# Side-chain swaps in a minibinder for a bacterial nucleotidyltransferase substrate binding protein

Target, a nucleotidyltransferase substrate binding protein of the TIGR01987 family: MENLDVRWKQRFDNFKKAFAQLDKAVLQGDFNELERQGLIKSFEYTYELAWNTMRDFLIQKWNVDLMGSKDTIRLAFNLSLIDDGEVWMEMVKSRNLTSHTYNMETASFVENDIERKYHLAFKKLIARFDSEE

Starting binder, 84 residues long: GAEEQLREMQRVLRRLRKRIKAAKEAGADPKRVAELGGAAKYAQQLIDEFLGQSAAERELYRKMIRRLLAQIKKEVEELEREVQ

Modelled complex:
């Protein structure tokens, strides 16, 4: 049987490791096509870990049912676990685009949003979770 | 039916919101009041979406909403004990 407090903390550790790789890529900047694909994959992986960390945390703290990323983000925002709910909802859209539709224009928009908005949102969430330990 | 389930959930949420407000006025911890207010807002969002779901999804929504309302009620009762 898995302890719920341990589950979100283990996921959080993996989220931080994924973010460290994304952070390194973002700091590099100026991406060619291959590097852009790598950045987007790093974002996808980091995003999946981030929202699942929020989900595990909220289930442990609030004893709620959460189905997916949208309801997790909505509850997280309403409880002030995050203050940038609109950015997180944009990540949901970007994640869907990278999974189902890929073209150069879409990849460029997602790359730009990762650098300008999503990287910061992950960093803020990590800081917020560090204060919960 | 679905509409009666909706009205029941709305009644429960309205009562909880009144109790949260009363606890706030009685001097309850502002951080906990804000958290309960946020949980209540989320519950209202799910309730607003309830009738638009398929029959299968409505049953899932009903379970989610009832569980959330039960947890809010538990937290409200704790808050009320603290300000008695």
């Amino acid at each position: 049987m898995e302890n719920l407090d341990v589950r979100w903390k283990q996921r959080f550790d993996n989220f931080k490791k994924a973010f460290a790789q994304l952070d390194k890529a973002v700091l590099q900047g100026d991406f060619n096509e291959l590097e852009r694909q790598g950045l987007i994959k790093s974002f996808e992986y980091t995003y999946e870990l981030a929202w699942n960390t929020m989900r595990d945390f909220l289930i442990q703290k609030w004893n709620v049912d959460l189905m997916g990323s949208k309801d997790t983000i909505r509850l997280a925002f309403n409880l002030s676990l995050i203050d940038d709910g609109e950015v997180w909802m944009e990540m949901v859209k970007s994640r869907n685009l990278t999974s189902h539709t890929y073209n150069m224009e879409t990849a460029s928009f997602v790359e730009n949003d990762i650098e300008r908005k999503y990287h910061l949102a992950f960093k803020k969430l990590i800081a917020r979770f560090d204060s919960e330990e | 039916g679905a509409e009666e389930q909706l009205r029941e959930m709305q009644r429960v949420l309205r009562r909880l919101r009144k109790r949260i407000k009363a606890a706030k006025e009685a001097g309850a911890d502002p951080k906990r009041v804000a958290e309960l207010g946020g949980a209540a807002k989320y519950a209202q969002q799910l309730i607003d979406e309830f009738l638009g779901q398929s029959a299968a999804e409505r049953e899932l929504y009903r379970k989610m909403i009832r569980r959330l309302l039960a947890q809010i009620k538990k937290e409200v009762e704790e808050l009320e004990r603290e300000v008695q």

The site on the target includes a loop running from Asn63 to Met67, with acidic Asp65 in the middle. Helical Lys61 and Trp62 precede it, and the helix after it presents Asp71, Arg74, Leu75, Asn78 and Leu79. The binder meets this mixed greasy and polar surface with its second and third helices.

All structures and outcomes here are computed, not measured. Each variant is made from the running best and compared with it, beginning with the starting binder.

## Around target Trp62 and the neighboring helix

Problem: Binder Ala39 rests against target Trp62. True or false: the A39V variant is predicted to bind less tightly than the running best.

Solution: False; predicted binding is roughly equal, and the swap is not kept. Val39 and binder Glu35 both reach target Leu79, and binder Glu75 meets target Trp62, but the added contacts bring no clear benefit.

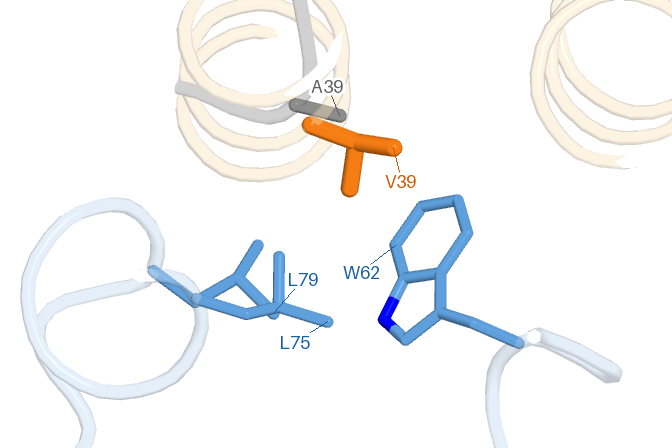
A39V beside target Trp62, Leu75 and Leu79, with the old side chain gray, the new one orange and target residues blue. These views use one predicted model apiece and draw its polar contacts as dashes; the text follows the consensus of the predictions, so the two can differ.

Problem: Binder Leu36 lies against target Trp62, while binder Leu68 grazes target Val64. What is the expected affinity change for L36R with L68Y?

Solution: A large decrease, with no reliable placement of the binder. A charge in a greasy contact or crowding by the tyrosine could be responsible.

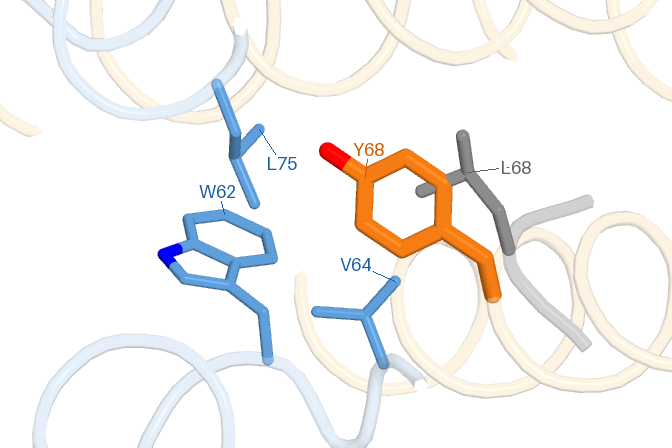
L68Y with target Trp62, Val64 and Leu75.

Problem: Binder Tyr42 sits on target Arg74, Leu75 and Asn78, and binder Met64 on target Asp65 and Met67. True or false: Y42K with M64R strengthens predicted binding.

Solution: False; modelled binding gets much weaker, and the bound arrangement is uncertain. Trading a ring for a positive charge near target Arg74 is a plausible cause, though M64R may contribute.

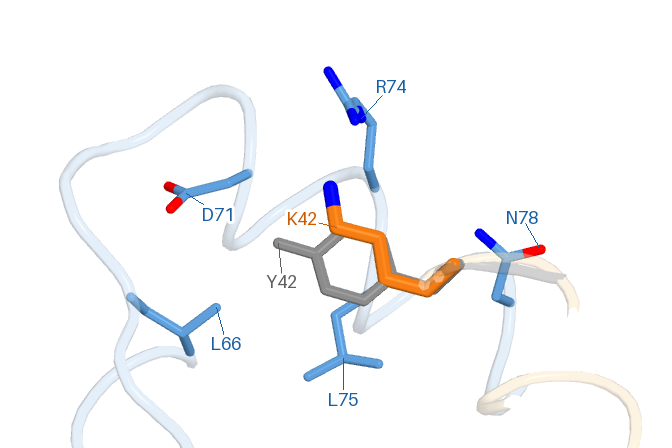
Y42K overlaid on the earlier pose, near target Arg74, Leu75 and Asn78.

Problem: Y42K removes the same ring from the target helix, now alongside Q71Y, which replaces a glutamine touching target Trp62. True or false: this variant is expected to bind less tightly than the running best.

Solution: True, by a wide predicted margin, and its contacts cannot be trusted. The recurring lysine is a suspect, but either swap could do the damage.

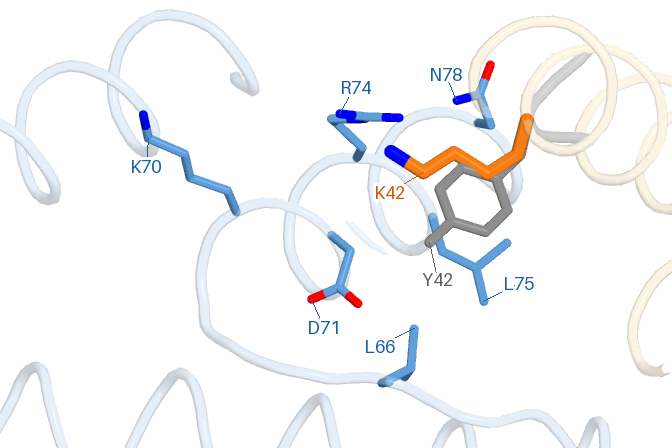
Y42K on the earlier pose, with target Lys70, Asp71, Arg74 and Leu75.

Problem: Binder Glu35 forms a salt bridge with target Lys61, and both it and binder Gln71 touch target Trp62. What is the expected affinity change for E35Y with Q71W?

Solution: A steep drop, with no dependable complex. Tyrosine cannot keep the salt bridge, and two new rings may overcrowd target Trp62.

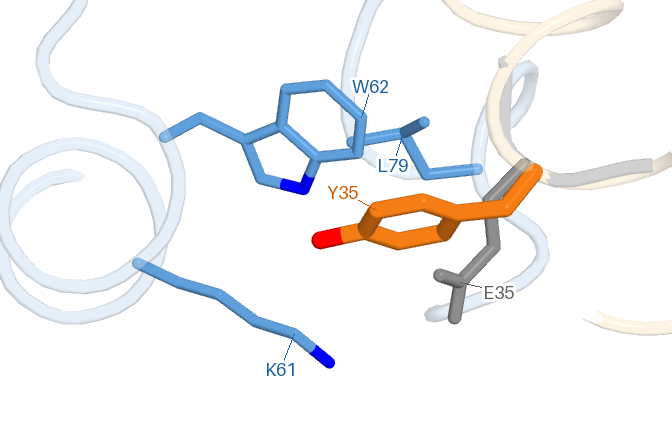
E35Y on the earlier pose, beside target Lys61, Trp62 and Leu79.

Problem: Q71I changes only the binder glutamine that leans on target Trp62. True or false: it strengthens predicted binding.

Solution: False; computed binding is far weaker, and the binder's position is unresolved. Isoleucine might seem a natural partner for tryptophan, but its early branching or lack of a polar tip may suit this spot poorly.

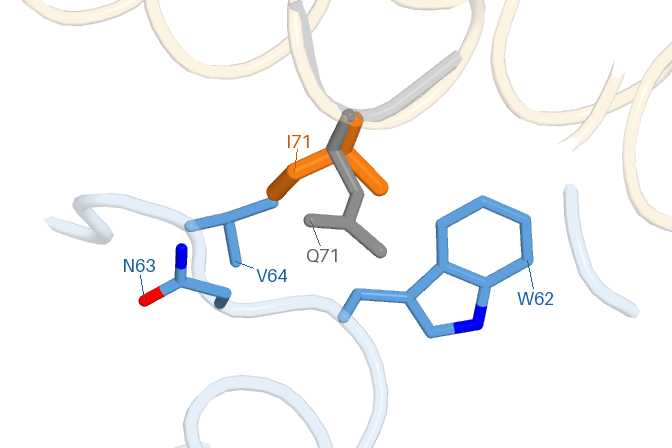
Q71I on the earlier pose, near target Trp62, Asn63 and Val64.

## Along target Arg74 and Asn78

Problem: Binder Leu46 only brushes target Arg74. True or false: the L46Y variant is predicted to bind less tightly than the running best.

Solution: True, much less tightly in the prediction, which offers no credible docking. So faint a contact does not explain the loss; perhaps tyrosine lacks room.

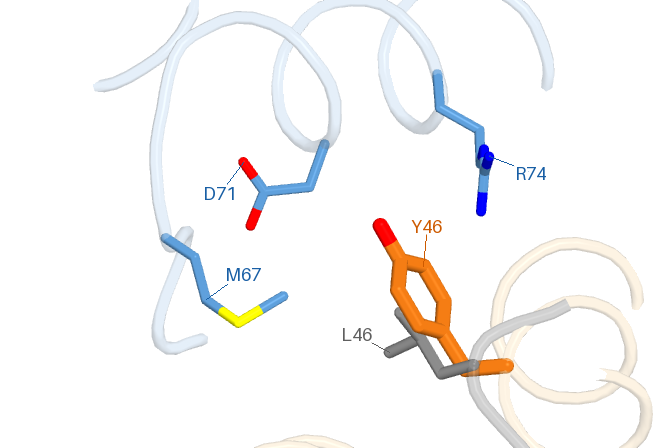
L46Y with target Met67, Asp71 and Arg74.

Problem: Binder Tyr42 spreads across target Arg74, Leu75 and Asn78. What is the expected affinity change for Y42N alone?

Solution: A large decrease, leaving the interface undefined. This single swap suggests that the ring's broad surface matters and that a small polar amide cannot replace it.

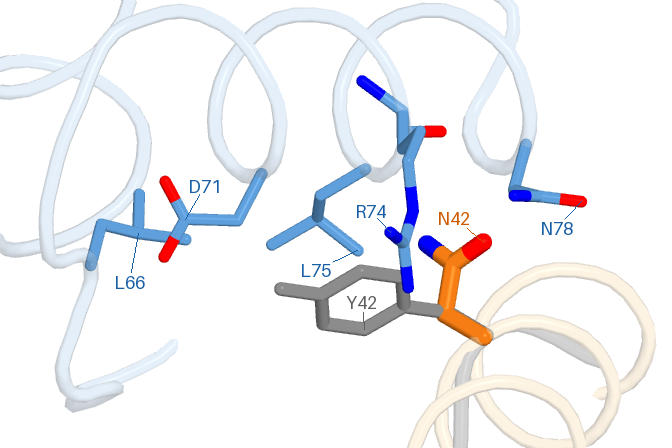
Y42N on the earlier pose, facing target Arg74, Leu75 and Asn78.

Problem: Binder Gln45 hydrogen-bonds to target Asn78. True or false: Q45R strengthens modelled binding.

Solution: False; predicted binding weakens sharply, with no trustworthy geometry. Arginine may be too long to preserve the bond, and target Arg74 may repel it.

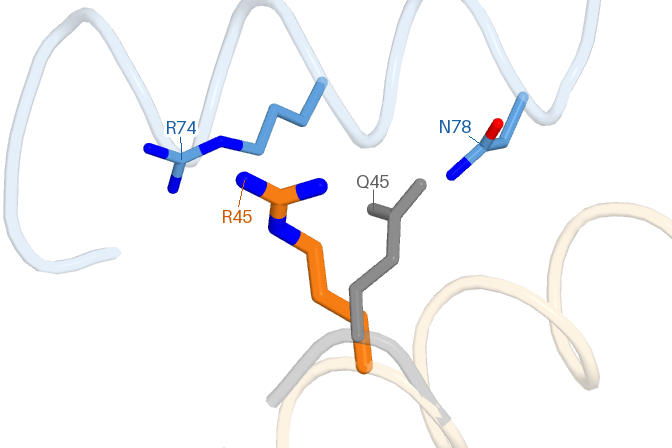
Q45R beside target Arg74 and Asn78.

Problem: Binder Ala39 touches target Trp62, and binder Glu49 makes a salt bridge with target Arg74. True or false: the variant with A39M and E49W is expected to bind less tightly than the running best.

Solution: True; predicted binding is far weaker, and new contacts cannot be assigned. Losing the salt bridge is a likely contributor, although the swaps are not tested separately.

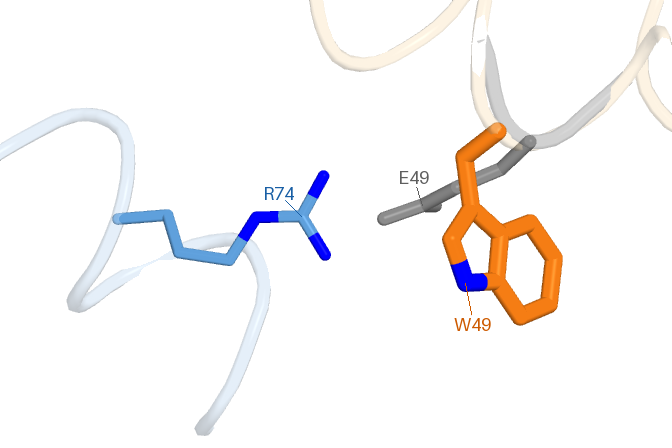
E49W on the earlier pose, next to target Arg74.

## The rims of the site, at target Trp62 and Arg74

Problem: Binder Gln71 lies alongside target Trp62. What is the expected affinity change for Q71H?

Solution: A large decrease, with the binder's placement in doubt. Histidine is polar, so polarity alone seems insufficient here; its rigid ring may fit worse than a flexible chain.

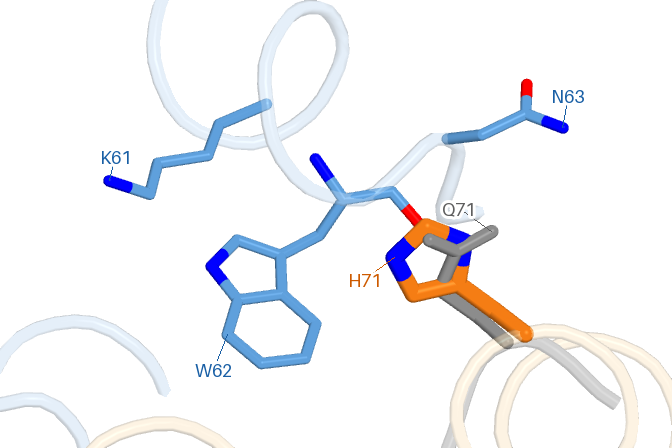
Q71H with target Lys61, Trp62 and Asn63.

Problem: Q71R replaces that same glutamine against target Trp62. True or false: it strengthens predicted binding.

Solution: False; predicted binding is essentially unchanged, so Gln71 stays. Arg71 keeps the contact with target Trp62 and hydrogen-bonds to the backbone of target Lys61. A flexible stem with a polar end, shared by glutamine and arginine, may be what this position accepts.

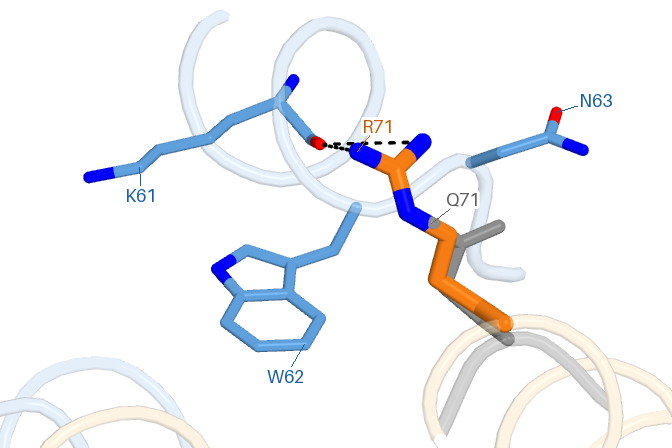
Q71R with target Lys61, Trp62 and Asn63.

Problem: Binder Gln45 bonds to target Asn78, and binder Glu49 pairs with target Arg74. True or false: the variant with Q45L and E49Y is predicted to bind less tightly than the running best.

Solution: True; the computed loss is large, and no convincing complex forms. Leucine cannot make the hydrogen bond, nor tyrosine the salt bridge, and extra hydrophobic surface apparently does not compensate.

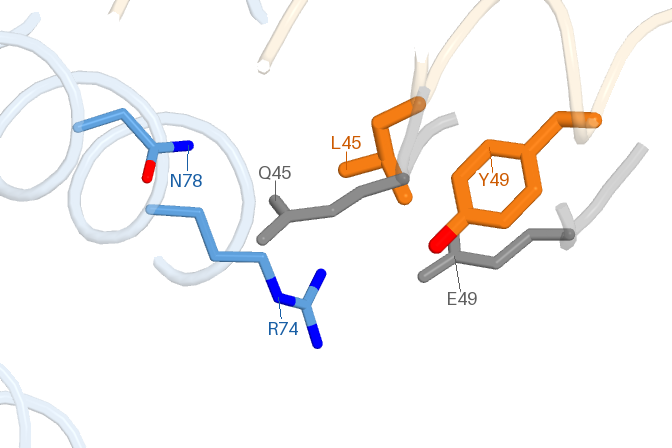
Q45L and E49Y beside target Arg74 and Asn78.

## The target loop and the hydrophobic patch beside it

Problem: Binder Ala39 contacts target Trp62, while binder Met64 lies over target Asp65 and Met67. What is the expected affinity change for A39M with M64Q?

Solution: An increase, and this variant becomes the running best. Met39 spans target Trp62 and Leu79. Gln64 keeps the loop contacts and adds a hydrogen bond to the backbone of target Asp65. Binder Tyr42 also gains target Leu66, and binder Glu75 gains target Trp62. Fuller packing, the new bond or both may help. Since Met39 is acceptable here, E49W looks the likelier cause of the earlier loss.

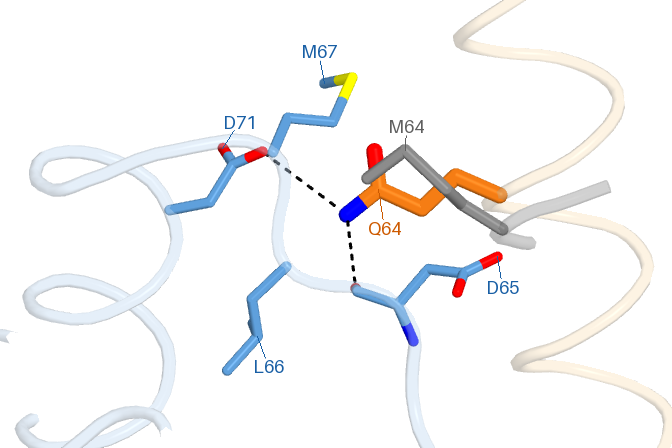
M64Q with target Asp65, Leu66, Met67 and Asp71.

Problem: Binder Tyr61 touches target Met67. Binder Arg67 hydrogen-bonds to the side chain and backbone of target Asn63 and forms a salt bridge with target Asp65. True or false: Y61R with R67K strengthens predicted binding.

Solution: True; predicted binding improves greatly, and both swaps join the running best. Arg61 stays on target Met67 and adds a salt bridge to target Asp71. Lys67 loses the hydrogen bonds but lies against target Asn63 and still pairs with target Asp65. The new charge pair is a plausible explanation, though neither swap can take sole credit.

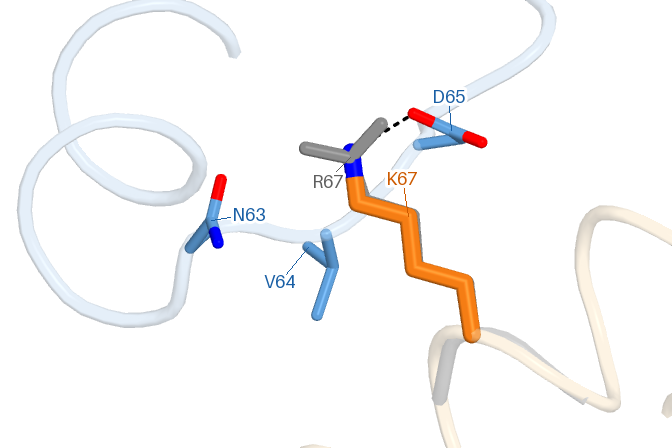
R67K beside target Asn63, Val64 and Asp65.

Problem: Binder Glu35 pairs with target Lys61 and touches target Trp62; binder Met39 spans target Trp62 and Leu79. True or false: the variant with E35F and M39L is expected to bind less tightly than the running best.

Solution: True, with a large predicted loss. Phe35 meets target Trp62 and Leu79, but the salt bridge is gone. Leu39 only skims target Leu75 and Leu79, and binder Gln71 loses a contact with target Asn63. The new ring probably cannot repay the lost charge pair and methionine's reach.

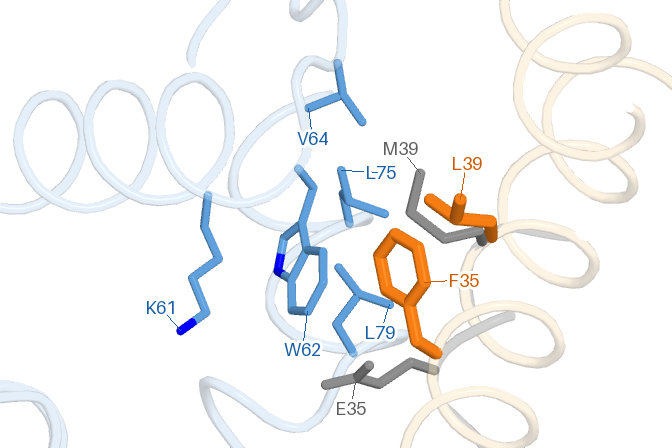
M39L and E35F among target Lys61, Trp62, Leu75 and Leu79.

## The helix face around target Arg74 and Leu75

Problem: Binder Glu49 holds a salt bridge to target Arg74. What is the expected affinity change for E49D?

Solution: None to speak of, so Glu49 is retained. Asp49 makes the same bridge, suggesting that charge matters more here than length.

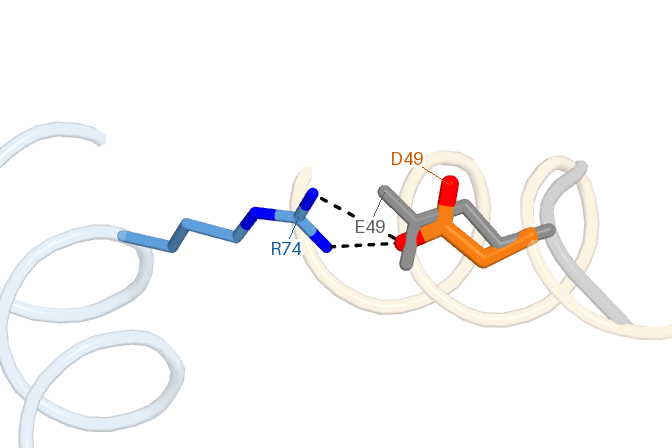
E49D next to target Arg74.

Problem: Binder Tyr42 now nestles among target Leu66, Asp71, Arg74 and Leu75. True or false: Y42F strengthens modelled binding.

Solution: True, predicted binding improves, and Phe42 enters the running best. It touches the same residues, while binder Met39 gains target Leu75. Dropping the hydroxyl may make the ring easier to bury beside the leucines.

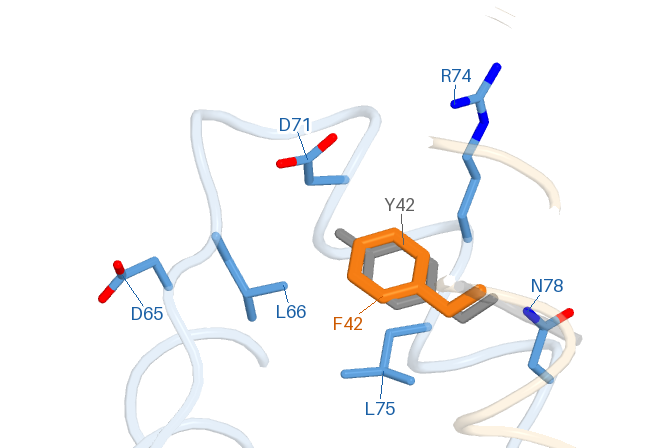
Y42F among target Leu66, Asp71, Arg74 and Leu75.

Problem: Binder Leu36 now makes only glancing contact with target Trp62, and binder Phe42 covers target Leu66, Asp71, Arg74 and Leu75. True or false: the variant with L36F and F42H is predicted to bind less tightly than the running best.

Solution: True; expected binding falls steeply, the geometry is unreliable, and neither swap is kept. A smaller, more polar ring probably suits position 42 poorly, though Phe36 may also crowd its surroundings.

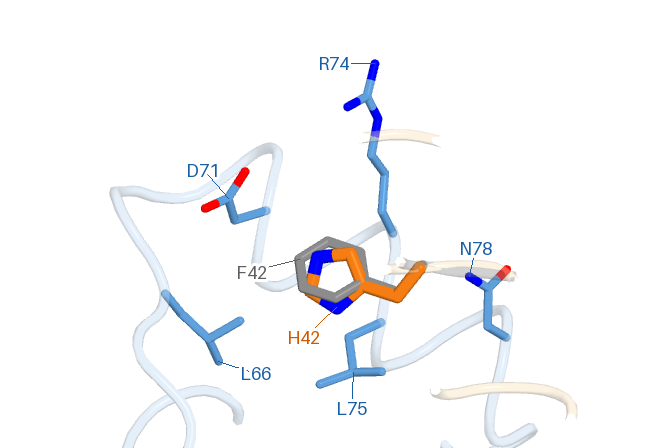
F42H on the earlier pose, with target Leu66, Asp71, Arg74 and Leu75.

## The whole interface

The best design overall carries A39M, Y42F, Y61R, M64Q and R67K. It is predicted to bind far better than the starting binder, with a confidently modelled interface.

Its sequence: GAEEQLREMQRVLRRLRKRIKAAKEAGADPKRVAELGGMAKFAQQLIDEFLGQSAAERELRRKQIRKLLAQIKKEVEELEREVQ

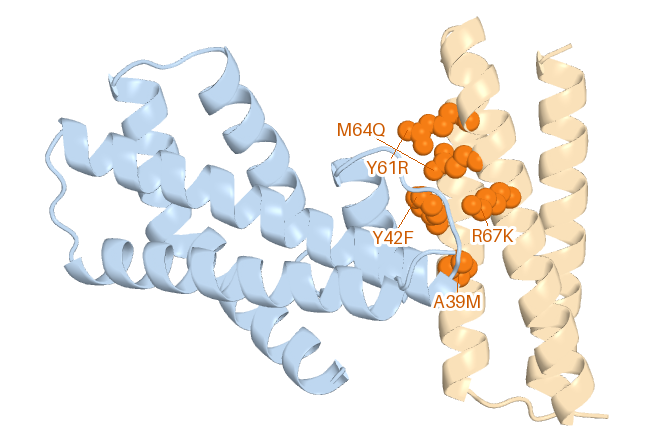
The final complex, with the target pale blue, the binder pale orange and side chains that differ from the start as orange spheres.

On the binder's second helix, the predictions favor a hydrophobic center with polar edges. Position 42 does best with phenylalanine against target Leu66 and Leu75, the only gain traced to a single swap. Methionine at 39 reaches target Trp62, Leu75 and Leu79. Around them, the favored design keeps an acid at 35 for target Lys61, glutamine at 45 for target Asn78, and an acid of either length at 49 for target Arg74.

On the third helix, the predictions favor flexible polar side chains: arginine at 61 for target Asp71, glutamine at 64 for the target loop's backbone, lysine at 67 for target Asp65, and glutamine or arginine at 71 near target Trp62 and Asn63. The support for 39, 61, 64 and 67 comes from paired swaps.

The predictions argue against small polar or charged residues at binder position 42, rings or early branching at 71, arginine at 45 and tyrosine at 46. Every variant that trades the acid at 35 or 49 for an aromatic ring also fares much worse, though always alongside another swap, so those salt bridges are best preserved.